# Design review: a helical minibinder for a Halomonas Hpt domain

The target is an Hpt domain-containing protein from Halomonas alkaliantarctica: MNTPTLSAFTMTELLDTSTLAAMRETLGEEMCRELIERFLERLNARHRRMSQSLARKDRCDLAEAAHAMKGAASTMGCIGLAGIATVLERQAHSASLETLYSHIEELTLLSEQTQRMLVQQGYICSLHA

The starting design is a two-helix minibinder of 66 residues: ERERERERRRLREEAERYADLIRELQELEEELRRLKKGGSSGGSEELKKRIEKLKKKYISILLRLI

A model of the two together, with the target as the first chain:
């Protein structure tokens, strides 16, 4: 009996490999890496914005940042991140603050796992954001 | 609130343009492969220029979406 945990995500749960492979083939490795690095920089900024919005109890700003993250993650084939961003956007106005903090913790874990997988698959060279 | 609705519409329209653009780019890349196999240098060079232009446009749109 296997019970999946947040730390047990597989590559196909985190990444749409067809999207990333097509991007790398079409644009070349250097440009693909630069786009992924730019995405990660903005991901980190949006993650920080969500944490700050939640600390202020600004559910509208939380939803807005989650919406932007969902769009960006979907575009880059980061489907695990797109999924948690979708939950955060959907629940921003209705869920308890405790639940929203728990989702932000899950976002942190998924971000770390996604970045590790991108390094492992050769899309970027380091985990720094 | 009206400003947020306008922004959402703007982003959706841009995403639709992105999908059209990537489809066109994929078609042109495939055509380039066929021309390289056939050895046509004249058509290949014109197609390379068009592909480069579309890649710059595609990259510009991606940078705004991500």
């Amino acid at each position: 009996m296997n019970t999946p945990t947040l730390s047990a995500f597989t590559m196909t749960e985190l990444l749409d490999t067809s999207t990333l492979a097509a991007m790398r083939e079409t644009l070349g490795e250097e440009m693909c890496r630069e786009l992924i690095e730019r995405f990660l920089e903005r991901l980190n900024a949006r993650h920080r914005r969500m944490s700050q919005s939640l600390a202020r109890k600004d559910r509208c700003d939380l939803a807005e940042a989650a919406h932007a993250m969902k769009g960006a993650a979907s575009t880059m084939g980061c489907i695990g991140l797109a999924g948690i961003a979708t939950v955060l956007e959907r629940q921003a106005h209705s869920a308890s603050l405790e639940t929203l903090y728990s989702h932000i913790e899950e976002l942190t874990l998924l971000s770390e796992q996604t970045q590790r997988m991108l390094v492992q698959q050769g899309y970027i060279c380091s985990l720094h954001a | 609130e009206r400003e947020r609705e306008r922004e959402r519409r703007r982003l959706r329209e841009e995403a639709e343009r992105y999908a059209d653009l990537i489809r066109e780019l994929q078609e042109l890349e495939e055509e380039l492969r066929r021309l390289k196999k056939g050895g046509s240098s004249g058509g290949s060079e014109e197609l390379k220029k068009r592909i480069e232009k579309l890649k710059k446009k595609y990259i510009s749109i991606l940078l705004r979406l991500i």

The site is helical. It includes hydrophobic target residues such as Met23, Leu27, Met31, Leu35, Phe39 and Met76, the basic Arg38, Arg42 and Arg46, and a more polar stretch with Glu64, His67, Glu89 and His93. At the start, the binder's second helix lies against target Leu27, Met31 and Leu35, and its last residue, Ile66, reaches Phe39 and Met76.

Every structure here is a computed model, and every outcome is predicted from such models rather than measured. Changes always refer to binder residues, and each candidate is built on the running best and compared with it.

## 1. Leu62Arg

Leu62Arg comes out far behind in the prediction. The original leucine, in the second helix, packs against target Leu35, whereas the arginine version finds no reliable placement on the target. A charge is probably costly on this hydrophobic surface.

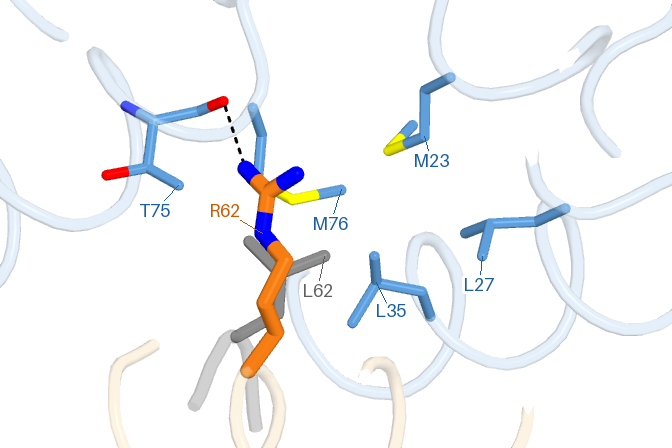
Leu62Arg near target Met23, Leu27, Leu35, Thr75 and Met76, with the old side chain gray, the new one orange and target residues blue. Dashes in these pictures mark polar contacts in a single prediction; some don't hold up in repeat predictions, and the text doesn't count them.

## 2. Leu65Asn

With Leu65Asn, predicted binding is essentially unchanged. Near the end of the second helix, leucine only grazes target Ala72 and Thr75, and asparagine brushes these and Gly71. There seems to be little packing to lose here.

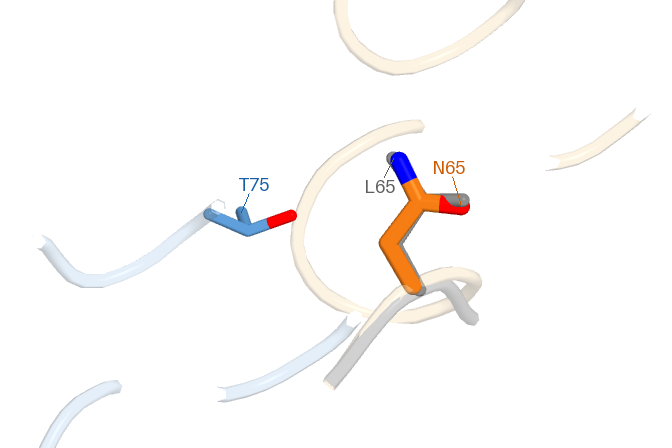
Leu65Asn beside target Thr75.

## 3. Leu25Tyr

Leu25Tyr ranks about level with the running best. Both side chains rest against target Thr26 from the first helix, so the ring appears to fit without adding anything useful.

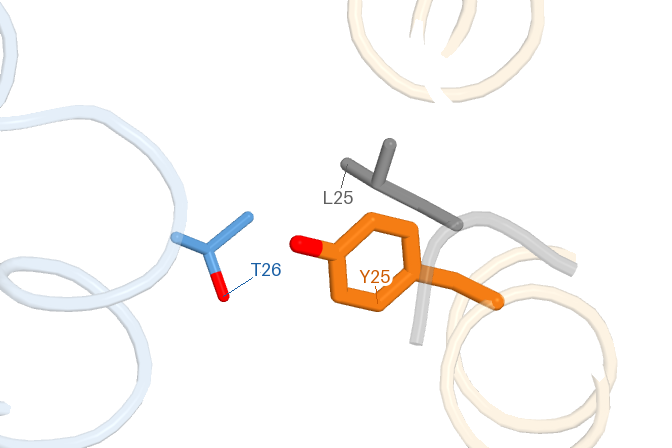
Leu25Tyr beside target Thr26.

## 4. Leu63Trp

Leu63Trp leaves the modelled interface about as good as before. Like leucine, tryptophan packs from the second helix onto target Leu35 and Arg38, while its backbone hydrogen bond moves from Arg42 to Arg38. Binder Ile66 picks up the bond to Arg42, and binder Tyr18 meets target Thr75. The position evidently has room for bulk.

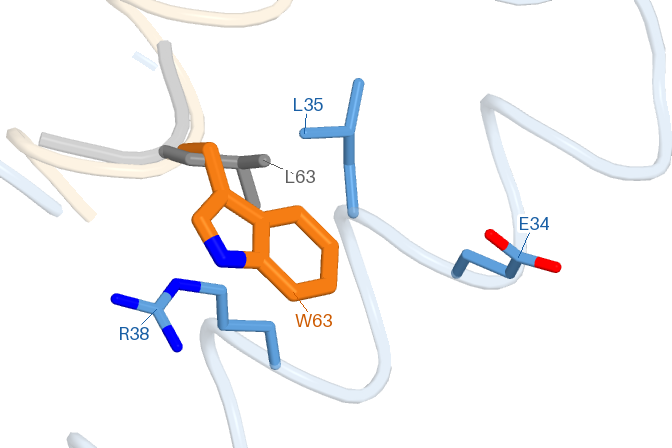
Leu63Trp with target Glu34, Leu35 and Arg38.

## 5. Ile59Trp, Leu63Asp and Ile66Phe

Together, Ile59Trp, Leu63Asp and Ile66Phe rank far worse, and the model cannot place the binder with confidence. Previously, Ile59 lay on target Leu27 and Met31, Leu63 on Leu35 and Arg38, and Ile66 among Leu35, Arg38, Phe39, Thr75 and Met76. Either ring could crowd this patch and aspartate removes hydrophobic surface, but their effects cannot be separated.

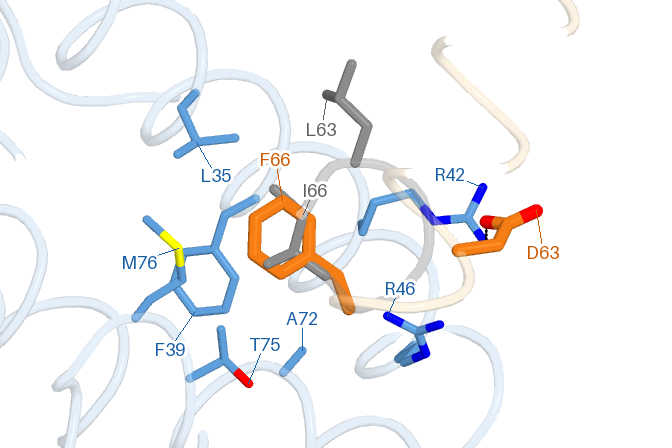
Ile66Phe and Leu63Asp with target Leu35, Phe39, Arg42, Arg46 and Met76.

## 6. Ile66Tyr

Ile66Tyr is expected to be a much weaker binder. The terminal isoleucine nestles against target Leu35, Phe39 and Met76, with its backbone hydrogen-bonded to Arg46. With tyrosine, no dependable binding arrangement emerges, suggesting that this pocket is particular about side-chain shape.

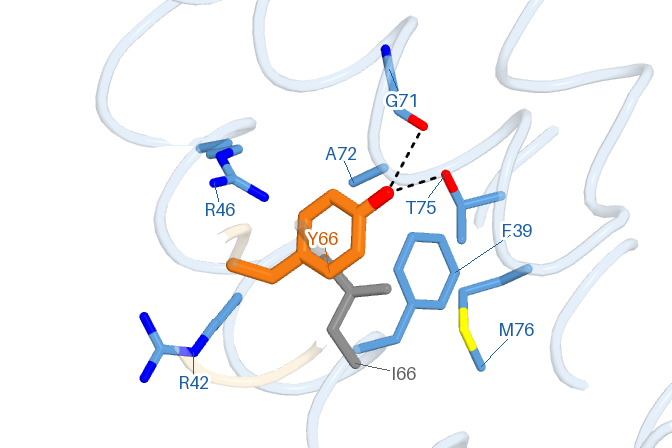
Ile66Tyr with target Phe39, Arg42, Arg46, Thr75 and Met76.

## 7. Leu63Ile

Leu63Ile makes no appreciable difference to the prediction. Isoleucine keeps the packing on target Leu35 and the backbone bond to Arg42 but gives up Arg38, while binder Arg8 gains a contact with target His67. Covering Leu35 may be most of what this side chain needs to do.

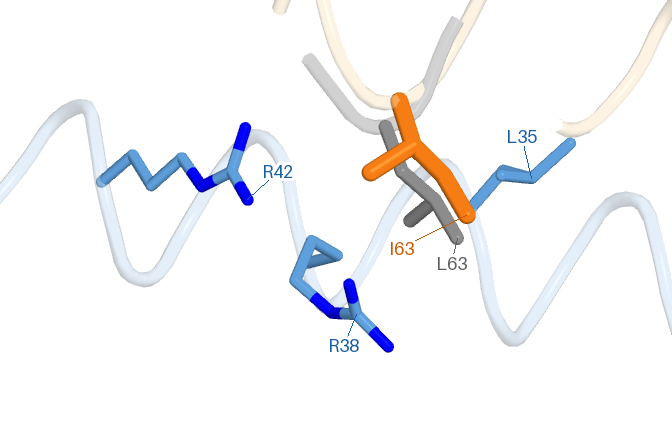
Ile replaces Leu63 beside target Leu35, Arg38 and Arg42.

## 8. Ile66Leu

Predicted binding is reduced by Ile66Leu. Isoleucine's seat against target Leu35, Phe39 and Met76 gives way to an uncertain placement of the binder. These side chains match in size and differ in branching, so hydrophobicity alone appears insufficient. After eight candidates, the starting design is still the running best.

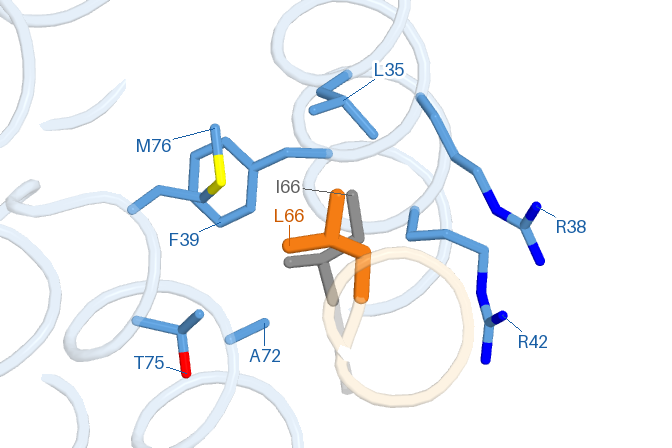
Ile66Leu with target Leu35, Phe39, Thr75 and Met76.

## 9. Glu29His, Leu32Ile and Leu63Tyr

The combination of Glu29His, Leu32Ile and Leu63Tyr comes out ahead in the prediction and becomes the running best. In the first helix, Glu29 only skimmed target Thr26, whereas histidine hydrogen-bonds to it and packs on Ala22. Ile32 lightly touches Thr26, where leucine had no lasting contact. Tyr63 still covers Leu35 and Arg38, but the backbone bond to Arg42 passes to binder Ile66.

The binder also shifts: its Tyr18 meets target Gly71, its Leu62 reaches Met23, and its Leu25 leaves Thr26. The histidine contacts are a plausible source of the gain, though no change is isolated.

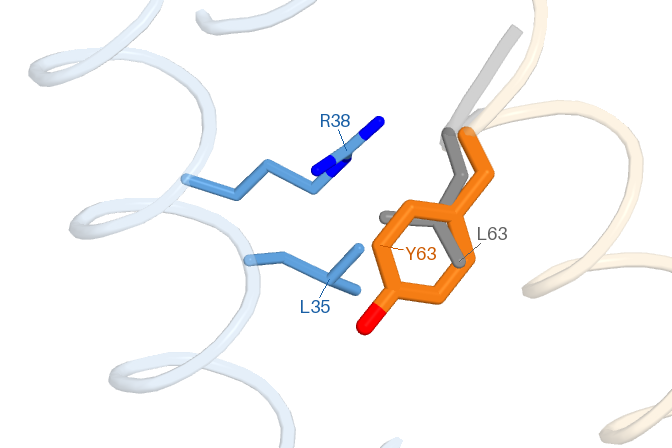
Leu63Tyr with target Leu35 and Arg38.

## 10. Leu65Ile

The modelled interface deteriorates with Leu65Ile. Leucine now packs on target Thr75, and so does isoleucine. Elsewhere, binder Ile32 settles onto target Thr26, but binder Leu62 loses Met23. Since asparagine was tolerated in the starting design, branching close to the backbone may be what disturbs this end of the helix.

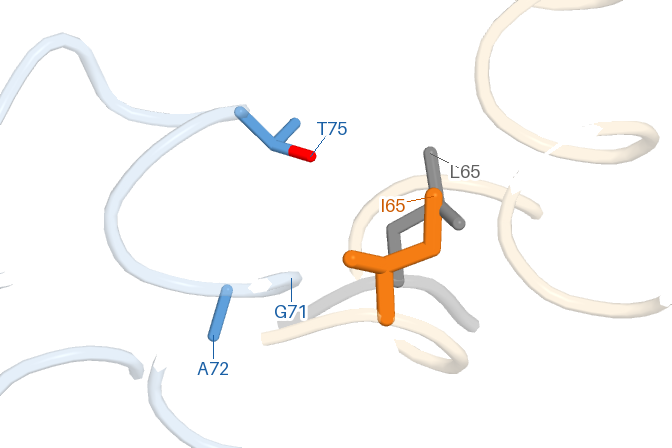
Leu65Ile with target Gly71, Ala72 and Thr75.

## 11. Tyr18Asn

Tyr18Asn ranks better and is carried forward. Tyrosine in the first helix lay against target Gly71, while asparagine makes no persistent contact. The contacts do not explain the gain, although removing a large ring might let the helix sit more comfortably.

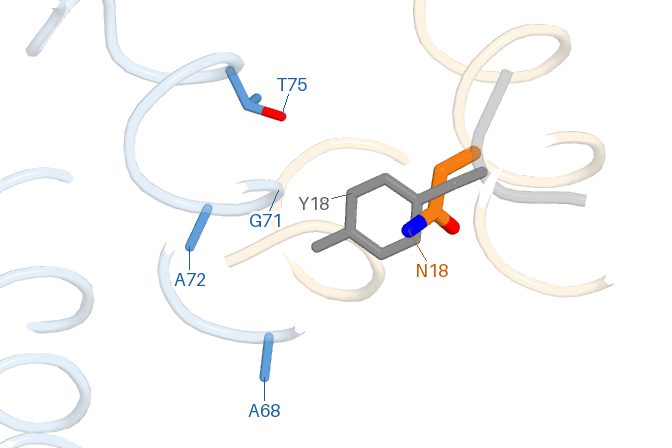
Tyr18Asn with target Ala68, Gly71, Ala72 and Thr75.

## 12. Glu7Leu, Arg33His and Ile66Asp

Predicted binding falls sharply with Glu7Leu, Arg33His and Ile66Asp together. Glu7 packed on target Cys60 and hydrogen-bonded to His93, despite lying near the like-charged Glu64; leucine merely brushes Ala63 and His93. Position 33 grazes target Glu25 either way. Asp66 forms salt bridges with target Arg42 and Arg46 and still touches Phe39, but loses Leu35, Arg38 and Met76.

Binder Lys55 gains target Leu27, while binder Arg4 and Leu62 lose His93 and Met23, respectively. The salt bridges do not rescue the design. Lost packing at 66 would fit the earlier results, but the other changes may contribute.

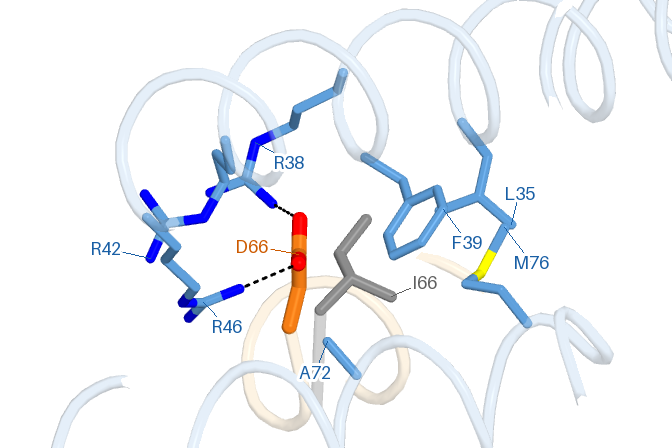
Ile66Asp with target Leu35, Phe39, Arg42, Arg46 and Met76.

## 13. Arg4Phe, Ala15Leu and Leu25Phe

The candidate carrying Arg4Phe, Ala15Leu and Leu25Phe ranks far worse. Along the first helix, Arg4 had packed on target His93, while Ala15 lay just within reach of His67 and Leu25 of Thr75. Afterward, no convincing complex is modelled. Crowding at the formerly small position 15 is one possibility, but the cause is unresolved.

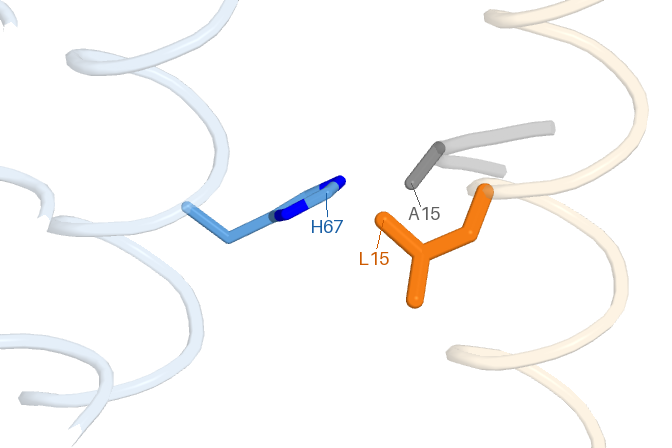
Ala15Leu beside target His67.

## 14. Tyr63Ile

Tyr63Ile leaves predicted binding about where it was, so tyrosine stays. Both residues pack on target Leu35 and Arg38, with a backbone bond to Arg42 in this comparison, and binder Ile59 gains a contact with Leu35. The ring therefore seems dispensable, making it an unlikely explanation for the gain in candidate 9.

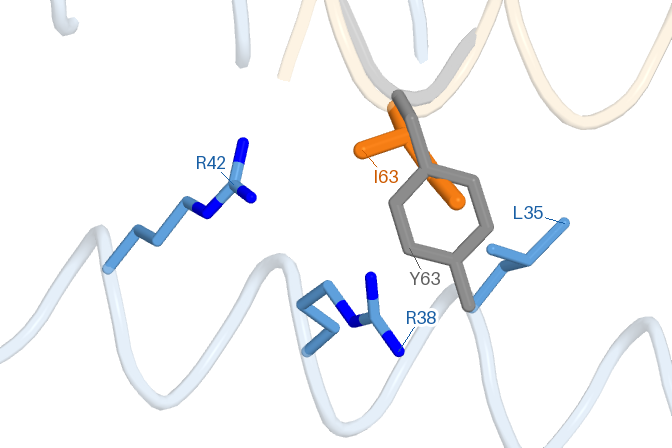
Tyr63Ile with target Leu35, Arg38 and Arg42.

## 15. Leu11Phe

The modelled interface improves with Leu11Phe, which joins the running best. Leucine in the first helix packed only on target His67; phenylalanine extends across Ala63, Glu64 and Glu89 as well. Nearby, binder Glu7 trades packing on target Cys60 for His93. A broad ring probably suits this patch because even polar side chains offer flat faces and carbon stems to lie against.

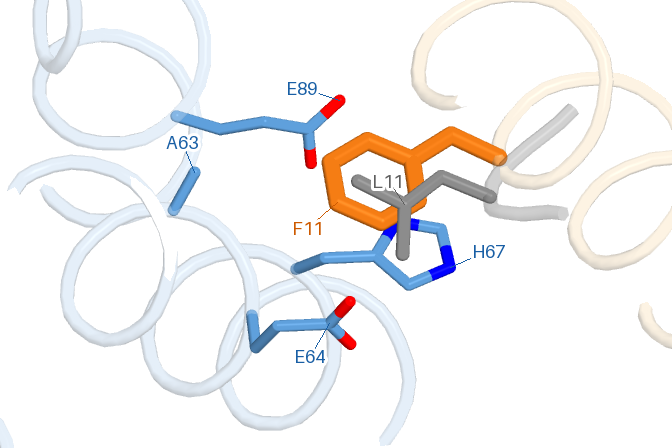
Leu11Phe with target Ala63, Glu64, His67 and Glu89.

## 16. Leu25Gln

Leu25Gln is expected to bind much more weakly, although neither side chain holds a steady contact with the target. Binder His29 and Ile32 gain packing on target Thr26, but binder Arg4 and Glu7 lose their packing and hydrogen bond, respectively, with His93. Glu7 also moves away from target Glu64. With tyrosine tolerated earlier, position 25 may need a largely nonpolar side chain to support the binder's own fold and keep the first helix aligned.

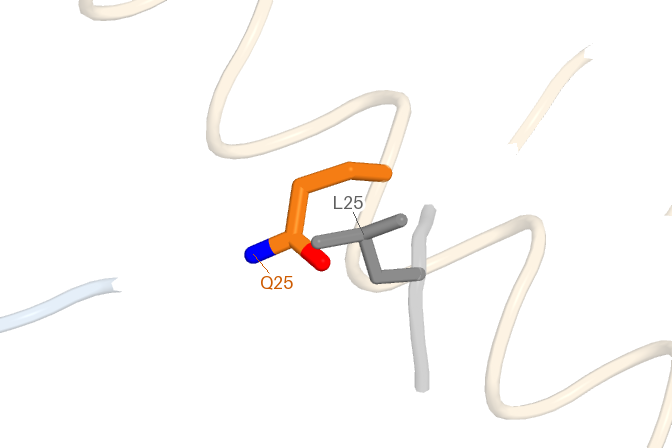
Leu25Gln, with no target residue close enough to be drawn.

## 17. Tyr58Trp

Tyr58Trp comes out far behind in the prediction. From the second helix, tryptophan keeps tyrosine's packing on target Thr26 and Leu27 and adds Met23. However, binder Glu14 loses its packing on target His67, and binder Arg33 its salt bridge to Glu25. The larger ring may win its local contact by displacing the first helix.

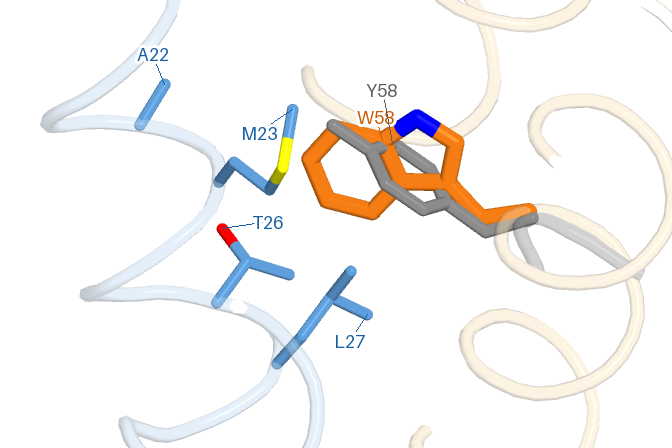
Tyr58Trp with target Ala22, Met23, Thr26 and Leu27.

## What this target wants

The overall best is candidate 15, carrying Leu11Phe, Tyr18Asn, Glu29His, Leu32Ile and Leu63Tyr. It ranks far better than the start and has a confidently predicted interface.

Its sequence is: ERERERERRRFREEAERNADLIRELQELHEEIRRLKKGGSSGGSEELKKRIEKLKKKYISILYRLI

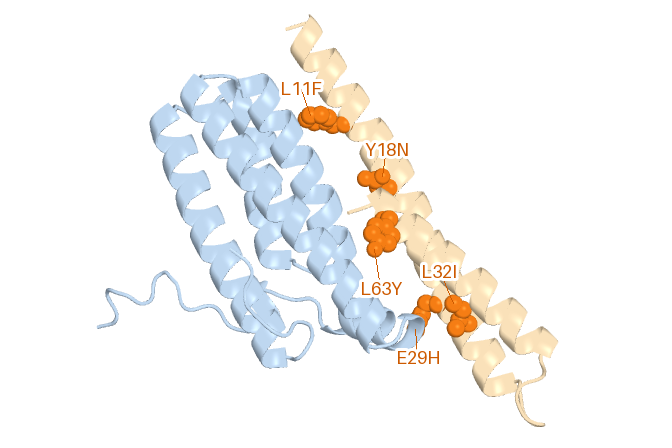
The final complex, with the target pale blue, the binder pale orange and side chains that differ from the start as orange spheres.

The predictions favor a hydrophobic face on the binder's second helix, with Tyr58, Ile59 and Leu62 covering target Met23, Leu27, Met31 and Leu35, and Leu65 on Thr75. Ile66 completes it, packing against target Leu35, Phe39 and Met76 while its backbone bonds to Arg42 and Arg46. Binder position 63 is permissive, accepting leucine, isoleucine, tryptophan or tyrosine.

On the first helix, they favor phenylalanine at 11 against target His67, and asparagine over tyrosine at 18. Polar contacts complete the modelled interface: binder Arg4 and Glu7 with target His93, Arg10 with Glu64, Glu14 with His67, His29 with Thr26, and Arg33 with Glu25. None of these is tested alone.

The predictions argue against replacing Ile66, even with leucine, and against arginine at 62, tryptophan at 58, isoleucine at 65 and glutamine at 25, even though that last position makes no steady contact with the target.